Minibinder variants against a phage tail protein

Target, a phage tail protein: MSKLQLKIKDHDNNFIVLNNIRNLRFTLRNNREEVKDISSFGWRKVLDCAGSRHITIKINGILDSVLADELLRNSAMLNSNNDYEISFNAKEKIRLRCSVELYERYYDPVTFDSFTVVLASAEVVNAFH

Starting binder, 73 residues: SNLSPIDRLAAQFQGLYDRLAAKAKAEGQPEIVEETEDERKTTFRVDGNEAVKRMNKKTGEVVIEITFLDENS

Computed backbone of the complex, before any changes:
């Protein structure tokens, strides 16, 4: 079975793999109070409701001194959004645009240097109509 | 007609949770349910991943968390 991969988009619109990810936590928060209704009334309720969804990704990994590590650090330092891709296997991929909510580096002279990053979905599209 | 980008992502994430839950059930993995006055929390593990679902009884808010671990814990 394939393993978990995280990719970050570079300036040439290529997705580059972030290596040495030790764990990843994917959080979906739904803040809507939608009542399931199989009647025709429920369909109108769903169409009129504007809900906000928030996706957060917490990643712990080992610094590898590669381009992907620097792209991530630069996104954090410049407070810029970027596009990311998470692959769970060969067929299942999730692509999303994220801001960096937290970026930390840990330098350990005994073991290895590591990082922690919290990405948050940057898409917030309220209906205009 | 088409879902928004965030709604599509949420559907993919929900689908992943459902598939992990189905696999955990098929393998006989234990499901731990913790319930308080304000919250119902369901936890299971499968293939080294941990899935947690929390439902706030007062607001109806649902939070799903899936933690993926590298084999080299």
């Amino acid at each position: 079975m394939s393993k978990l991969q995280l990719k970050i988009k570079d300036h040439d619109n290529n997705f580059i793999v972030l290596n040495n990810i030790r764990n990843l936590r994917f959080t979906l928060r739904n803040n809507r109070e939608e009542v399931k209704d199989i009647s025709s009334f429920g369909w109108r309720k769903v169409l009129d409701c504007a809900g906000s969804r928030h996706i957060t990704i917490k990643i712990n990994g080992i610094l590898d001194s590669v381009l992907a590590d620097e792209l991530l650090r630069n996104s954090a330092m410049l407070n810029s959004n970027n596009d990311y891709e998470i692959s769970f296997n060969a067929k299942e991929k999730i692509r999303l645009r994220c801001s960096v909510e937290l970026y930390e580096r840990y330098y350990d002279p005994v073991t290895f240097d590591s990082f922690t990053v919290v990405l948050a979905s940057a898409e917030v599209v309220n209906a205009f109509h | 007609s088409n879902l928004s980008p965030i709604d599509r992502l949420a559907a993919q994430f929900q689908g992943l949770y459902d598939r992990l839950a189905a696999k955990a059930k098929a393998e006989g993995q234990p499901e731990i349910v913790e319930e308080t006055e304000d919250e119902r929390k369901t936890t299971f593990r499968v293939d080294g991943n941990e899935a947690v679902k929390r439902m706030n009884k007062k607001t109806g808010e649902v939070v799903i968390e899936i933690t993926f671990l590298d084999e080299n814990s």

The site lay mostly on the target's β-strands. Binder strand 4 and the following loop formed backbone hydrogen bonds with target Arg22, Leu24, Phe26, Leu28 and Asn30. Binder helix 1 covered a hydrophobic patch of target Phe26, Leu28, Ile55, Phe88, Ile94 and Leu96, with salt bridges to target Arg53 and Glu92 at its ends.

Every structure and outcome here was a computed view of the interface, not a laboratory measurement. Each design was made from the best one so far, called the parent sequence.

1. I64Y and F68L altered strand 4, where binder Ile64 paired with the backbone of target Leu28, and binder Phe68 rested against target Leu4, Leu24 and Phe88. Owing to these mutations, the predicted complex weakened, and they were dropped. No reliable binding arrangement emerged, so contacts could not show whether the bulkier tyrosine, the smaller leucine or their combination was responsible.

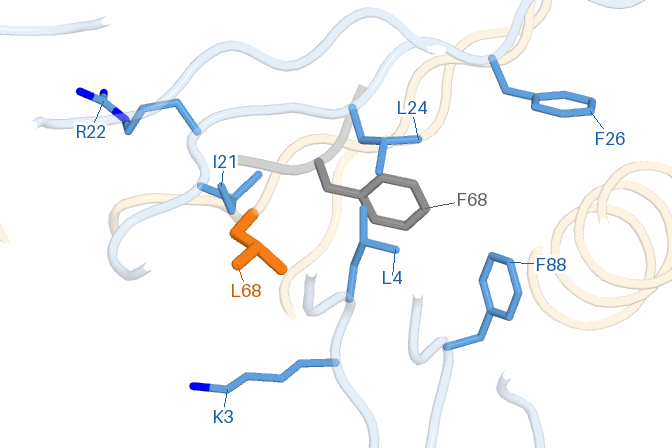
F68L near target Leu4, Leu24 and Phe88, with the old side chain gray, the new one orange and target residues blue. Here and below, any dashes link polar atoms that lie close in one sampled model; the description keeps to bonds found in a majority of the models.

2. D70W replaced a loop aspartate that touched target Arg22 and bonded to its backbone. Judged against the parent sequence, it conferred essentially no change in predicted binding and was not kept. Tryptophan retained that bond, added one to the backbone of target Leu4 and spread across target Ile21 through Leu24. Extra contact at this edge apparently counted for little.

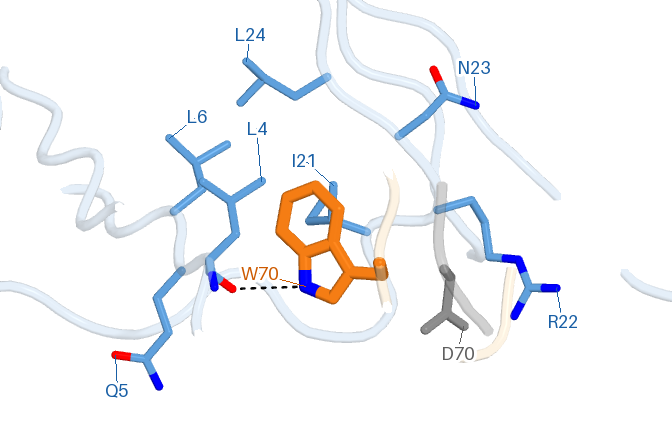
D70W beside target Leu4 and Ile21 through Leu24.

3. F13R and I66K introduced two positive charges. Binder Phe13 had lain against target Phe26 and Leu28, while binder Ile66 paired with the backbone of that same phenylalanine. With both mutations, the binder was expected to bind far less avidly, and the parent sequence stood. The design could not be placed reliably, plausibly because burying charge against a hydrophobic patch is costly.

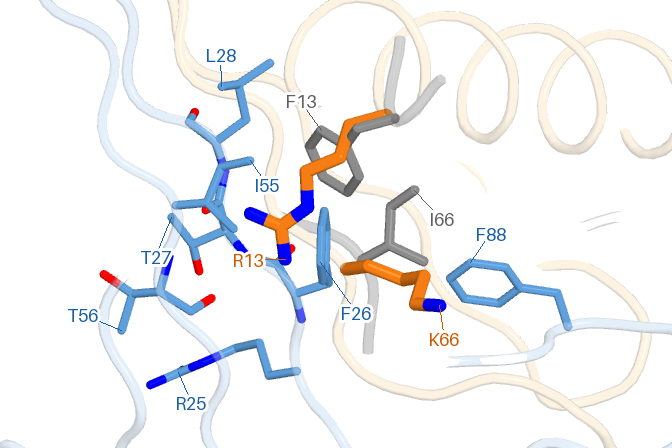
F13R and I66K overlaid on the parent's pose, near target Phe26, Leu28 and Phe88.

4. L9T changed a helix leucine touching target Ile55, Ile94 and Leu96, and E65H a strand glutamate touching target Thr27. Owing to the pair, the modelled complex strengthened greatly, and this became the parent sequence. Binder Thr9 still met target Ile55 and Leu96 and hydrogen-bonded to the backbone of target Arg95. Binder His65 contacted target Arg25 and hydrogen-bonded to target Thr27. Either the new bonds or threonine's β-branched shape may have helped.

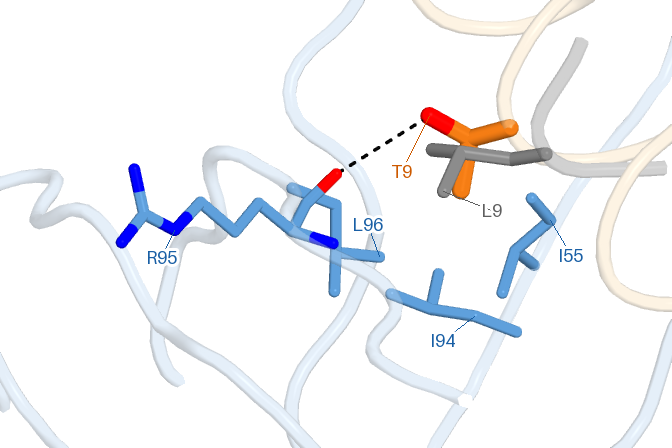
L9T among target Ile55, Ile94, Arg95 and Leu96.

5. S1V changed the binder's first residue, which had no lasting target contact, and L69N a strand leucine resting on target Asn23. Compared with the parent sequence, they conferred diminished predicted binding and were discarded. Binder Val1 stayed unengaged, while Asn69 only grazed target Arg22 and Asn23, making lost packing at position 69 the likelier cause.

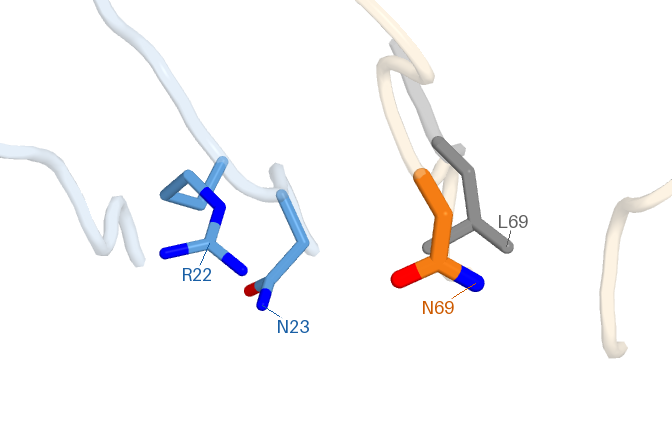
L69N beside target Arg22 and Asn23.

6. L69Y alone replaced the same leucine over target Asn23. With it, the binder was predicted to bind more avidly, and the mutation was carried forward. Tyrosine preserved the contact, and binder Thr67 settled against target Arg25. A broad aromatic ring probably covered the target's asparagine better than leucine had.

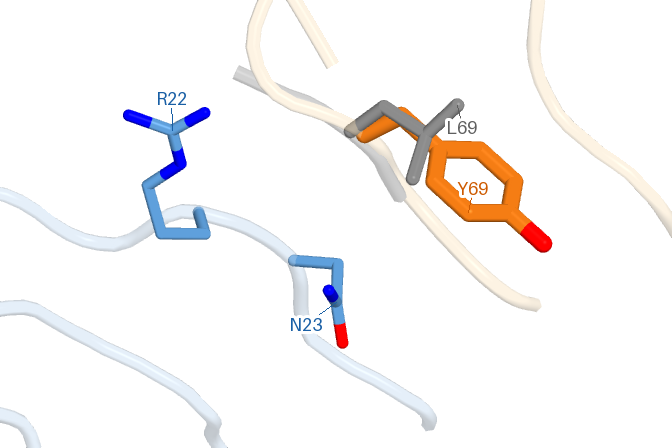
L69Y beside target Arg22 and Asn23.

7. L16I altered a helix leucine touching target Phe88, while H65E restored glutamate where histidine had contacted target Arg25 and Thr27. Owing to these mutations, the computed complex strengthened, and both were kept. Binder Ile16 reached target Glu92 as well as Phe88, binder Glu65 maintained the hydrogen bond to target Thr27, and binder Thr67 gained one to target Arg25. Branching at 16 or negative charge near that arginine could explain the gain.

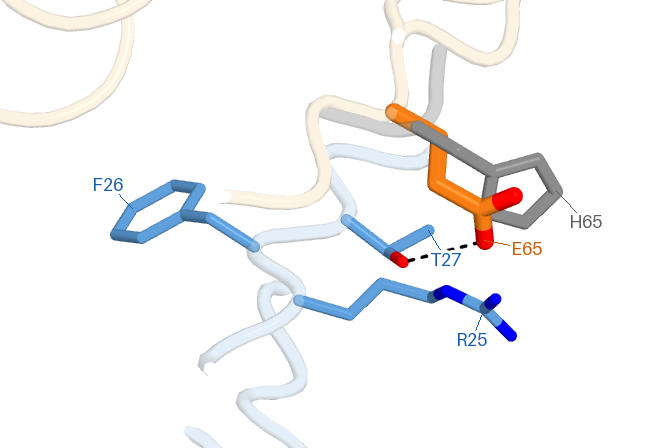
H65E across from target Arg25, Phe26 and Thr27.

8. A10L enlarged a helix alanine facing target Leu28, and T59E changed a loop threonine with no steady partner on the target. Judged against the parent sequence, they conferred greatly diminished predicted binding and were dropped. Binder Leu10 met target Leu28, Arg53 and Ile55, while binder Ile6 lost its hold on the latter two. Binder Glu59 merely brushed target Asn31 and Arg32, so crowding under the helix seemed the likelier problem.

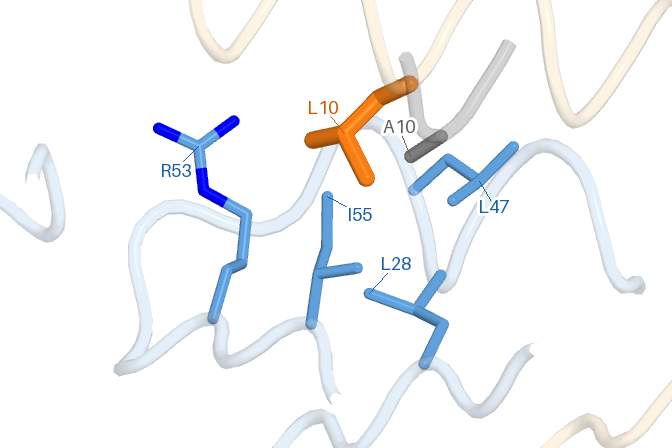
A10L among target Leu28, Leu47, Arg53 and Ile55.

9. A10L was then made alone, again replacing the alanine against target Leu28. With it, the binder was expected to bind far less avidly, so alanine stayed. Leucine once more took over binder Ile6's contacts with target Arg53 and Ile55. This mutation was thus sufficient for a large loss, probably because the helix needed a small residue here to seat properly.

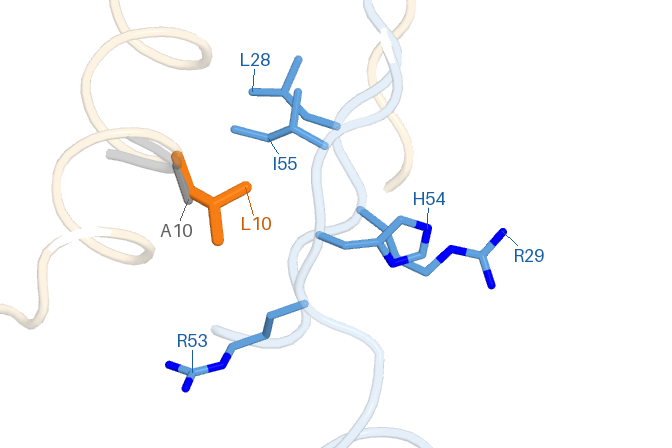
A10L near target Leu28, Arg53, His54 and Ile55.

10. I16V shortened the helix residue touching target Phe88 and Glu92, and I64T changed a strand residue paired with the backbone of target Leu28. Owing to the two, the predicted complex strengthened, giving a new parent sequence. Both positions kept their contacts. Binder Arg19 now leaned on target Glu92 and binder Glu65 formed a salt bridge with target Arg25, although binder Thr9 and Ser73 lost hydrogen bonds to the target backbone. Smaller side chains may have eased the fit, but neither mutation was tested alone.

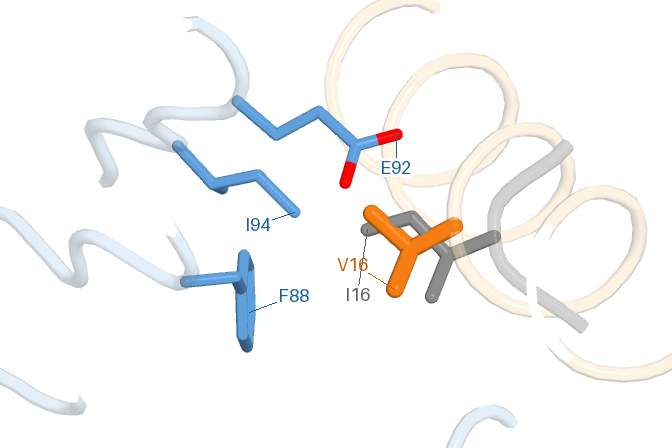
I16V beside target Phe88, Glu92 and Ile94.

11. I6E replaced a helix isoleucine lying on target Arg53 and Ile55, and G60N a strand glycine that skimmed target Asn30 and Arg32. Relative to the parent sequence, they conferred no real change in predicted binding and were not adopted. Binder Glu6 gave up the packing and approached the like-charged target Glu123, while binder Asn60 remained marginal. The contacts did not explain this tolerance.

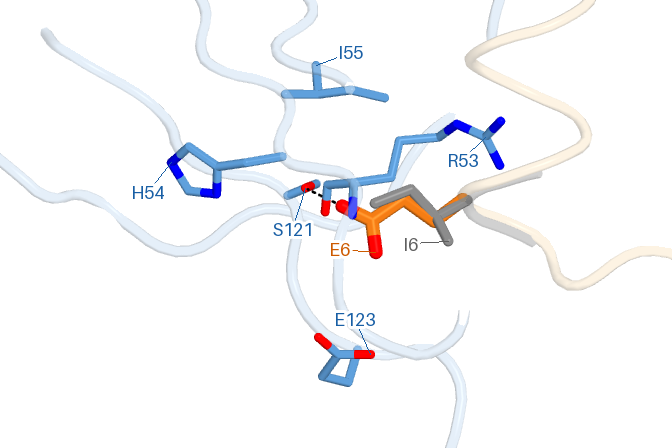
I6E near target Arg53, Ile55 and Glu123.

12. V62I and I66V altered strand residues paired with target Asn30 and Phe26, respectively. With them, the binder was predicted to bind much as before, and the parent sequence stood. Both backbone bonds survived, though binder Glu65 lost its salt bridge. Main-chain pairing was presumably indifferent to an exchange between two good strand formers.

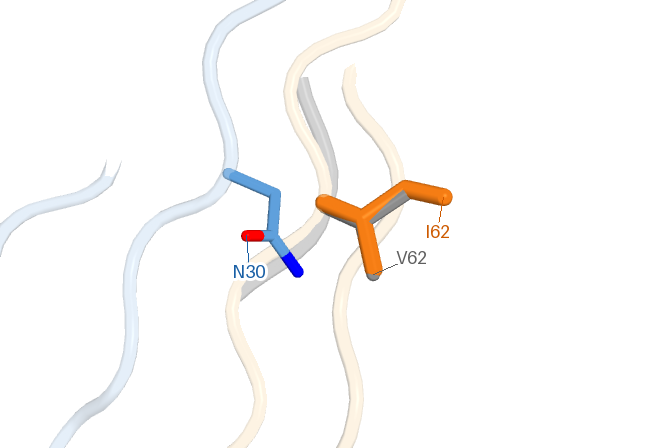
V62I opposite target Asn30.

13. F13Y added a hydroxyl to the helix ring touching target Phe26 and Leu28, and V16R replaced the valine against target Phe88 and Glu92. Owing to these mutations, the modelled complex weakened greatly, and they were discarded. Binder Tyr13 hydrogen-bonded to the backbone of target Phe26, and binder Arg16 formed a salt bridge with target Glu92, but binder Arg19 lost its packing and Glu65 its salt bridge. Stripping water from polar groups at the hydrophobic patch may have cost more than the new bonds repaid.

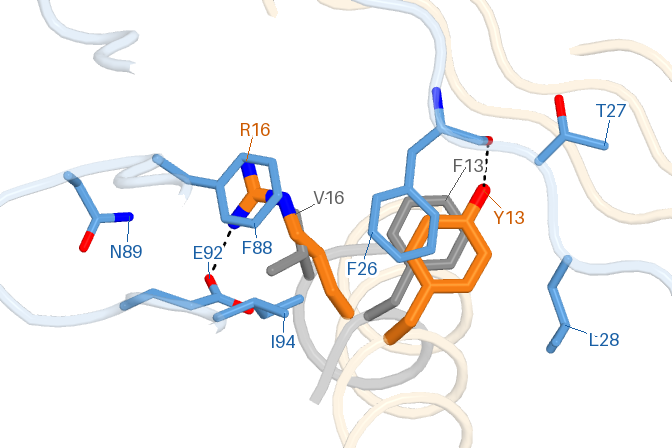
F13Y and V16R near target Phe26, Leu28, Phe88 and Glu92.

14. T64R changed the backbone partner of target Leu28, and F68L the strand phenylalanine resting on target Leu4 and Phe88. Judged against the parent sequence, they conferred about the same predicted binding and were not kept. Both backbone bonds persisted, and leucine reached the same two hydrophobic partners. An aromatic ring at 68 thus seemed dispensable, which pointed to I64Y in design 1, although the backgrounds differed.

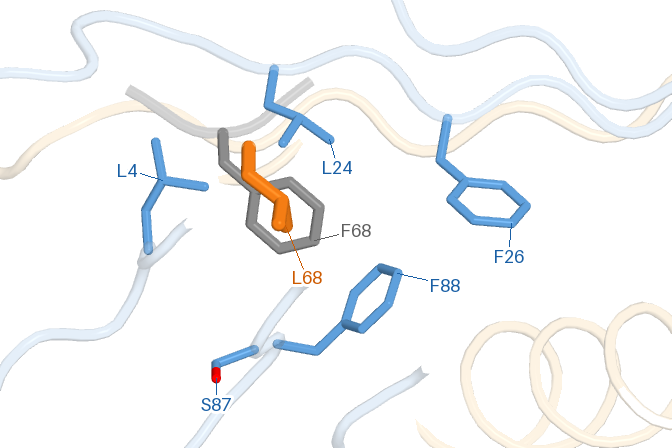
F68L among target Leu4, Leu24 and Phe88.

15. R19Q removed the helix charge paired with target Glu92, and D70G the side chain of a loop residue bonded to the backbone of target Arg22. With both, the binder was expected to bind about as before, and neither was retained. Binder Gln19 hydrogen-bonded to the glutamate and Gly70 kept the backbone bond, suggesting that neither charge was essential.

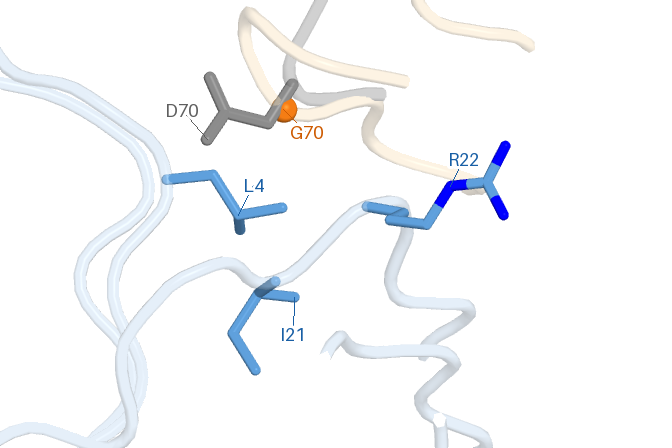
D70G near target Leu4, Ile21 and Arg22.

16. D7E lengthened the helix aspartate salt-bridged to target Arg53, and E65S shortened the strand glutamate engaging target Arg25 and Thr27. After these mutations, the computed complex held much as before, and the parent sequence stayed. Both salt bridges disappeared, but binder Ser65 still touched target Arg25 and hydrogen-bonded to target Thr27. These charge pairs probably contributed little, as is common where water competes for them.

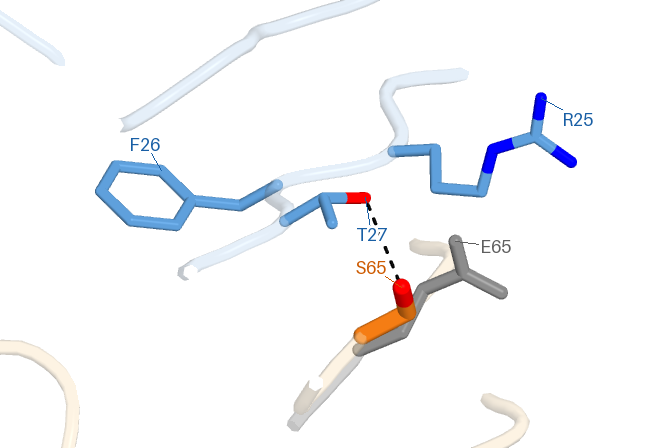
E65S across from target Arg25, Phe26 and Thr27.

17. T9I replaced the helix threonine nestled against target Ile55, Ile94 and Leu96. Compared with the parent sequence, it conferred no appreciable change in predicted binding and was not adopted. Isoleucine touched the same three residues, suggesting that a β-branched shape mattered more here than a hydroxyl.

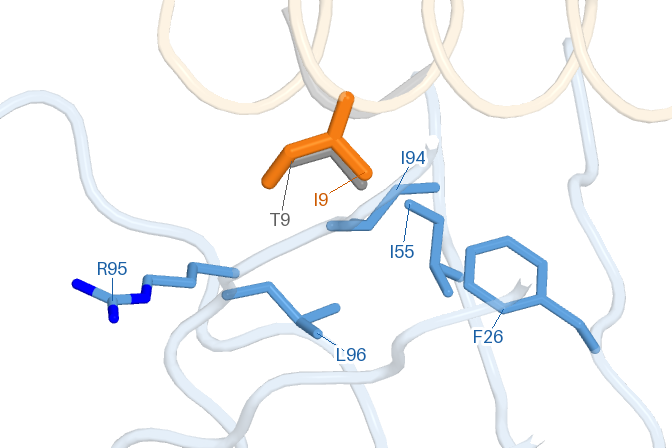
T9I among target Ile55, Ile94 and Leu96.

The best overall was design 10, which carried L9T, L16V, I64T and L69Y. Its interface was modelled with confidence, and its predicted binding was far better than that of the starting binder.

Final sequence: SNLSPIDRTAAQFQGVYDRLAAKAKAEGQPEIVEETEDERKTTFRVDGNEAVKRMNKKTGEVVTEITFYDENS

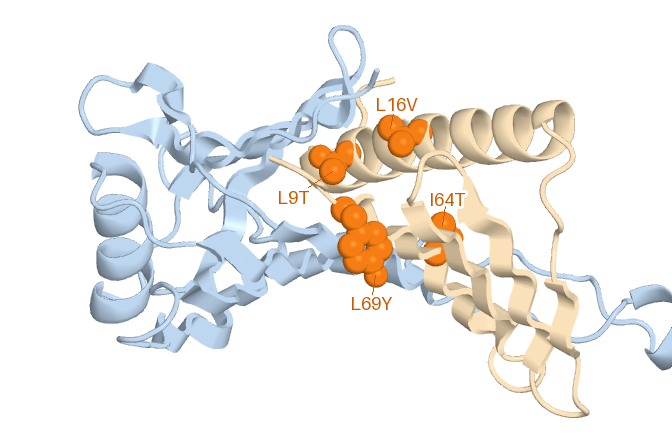
The final complex, with the target pale blue, the binder pale orange and side chains that differ from the start as orange spheres.

The predictions favored a binder that paired its backbone with the target strand through positions 62, 64, 66, 68 and 70, and laid a closely fitting helix over the hydrophobic patch. On that helix they favored a small alanine at 10, phenylalanine at 13, threonine or isoleucine at 9, and a compact valine at 16, though 13 and 16 were only ever changed alongside other positions. On the binder strand they favored tyrosine at 69 and accepted threonine or arginine at 64, a hydrogen-bonding residue at 65, isoleucine or valine at 62 and 66, and phenylalanine or leucine at 68.

The clearest thing to avoid was bulk at binder position 10. Paired mutations also argued against charged or polar groups at 13, 16 and 66, tyrosine at 64 and asparagine at 69. Peripheral salt bridges and extra contact at 70 made little predicted difference.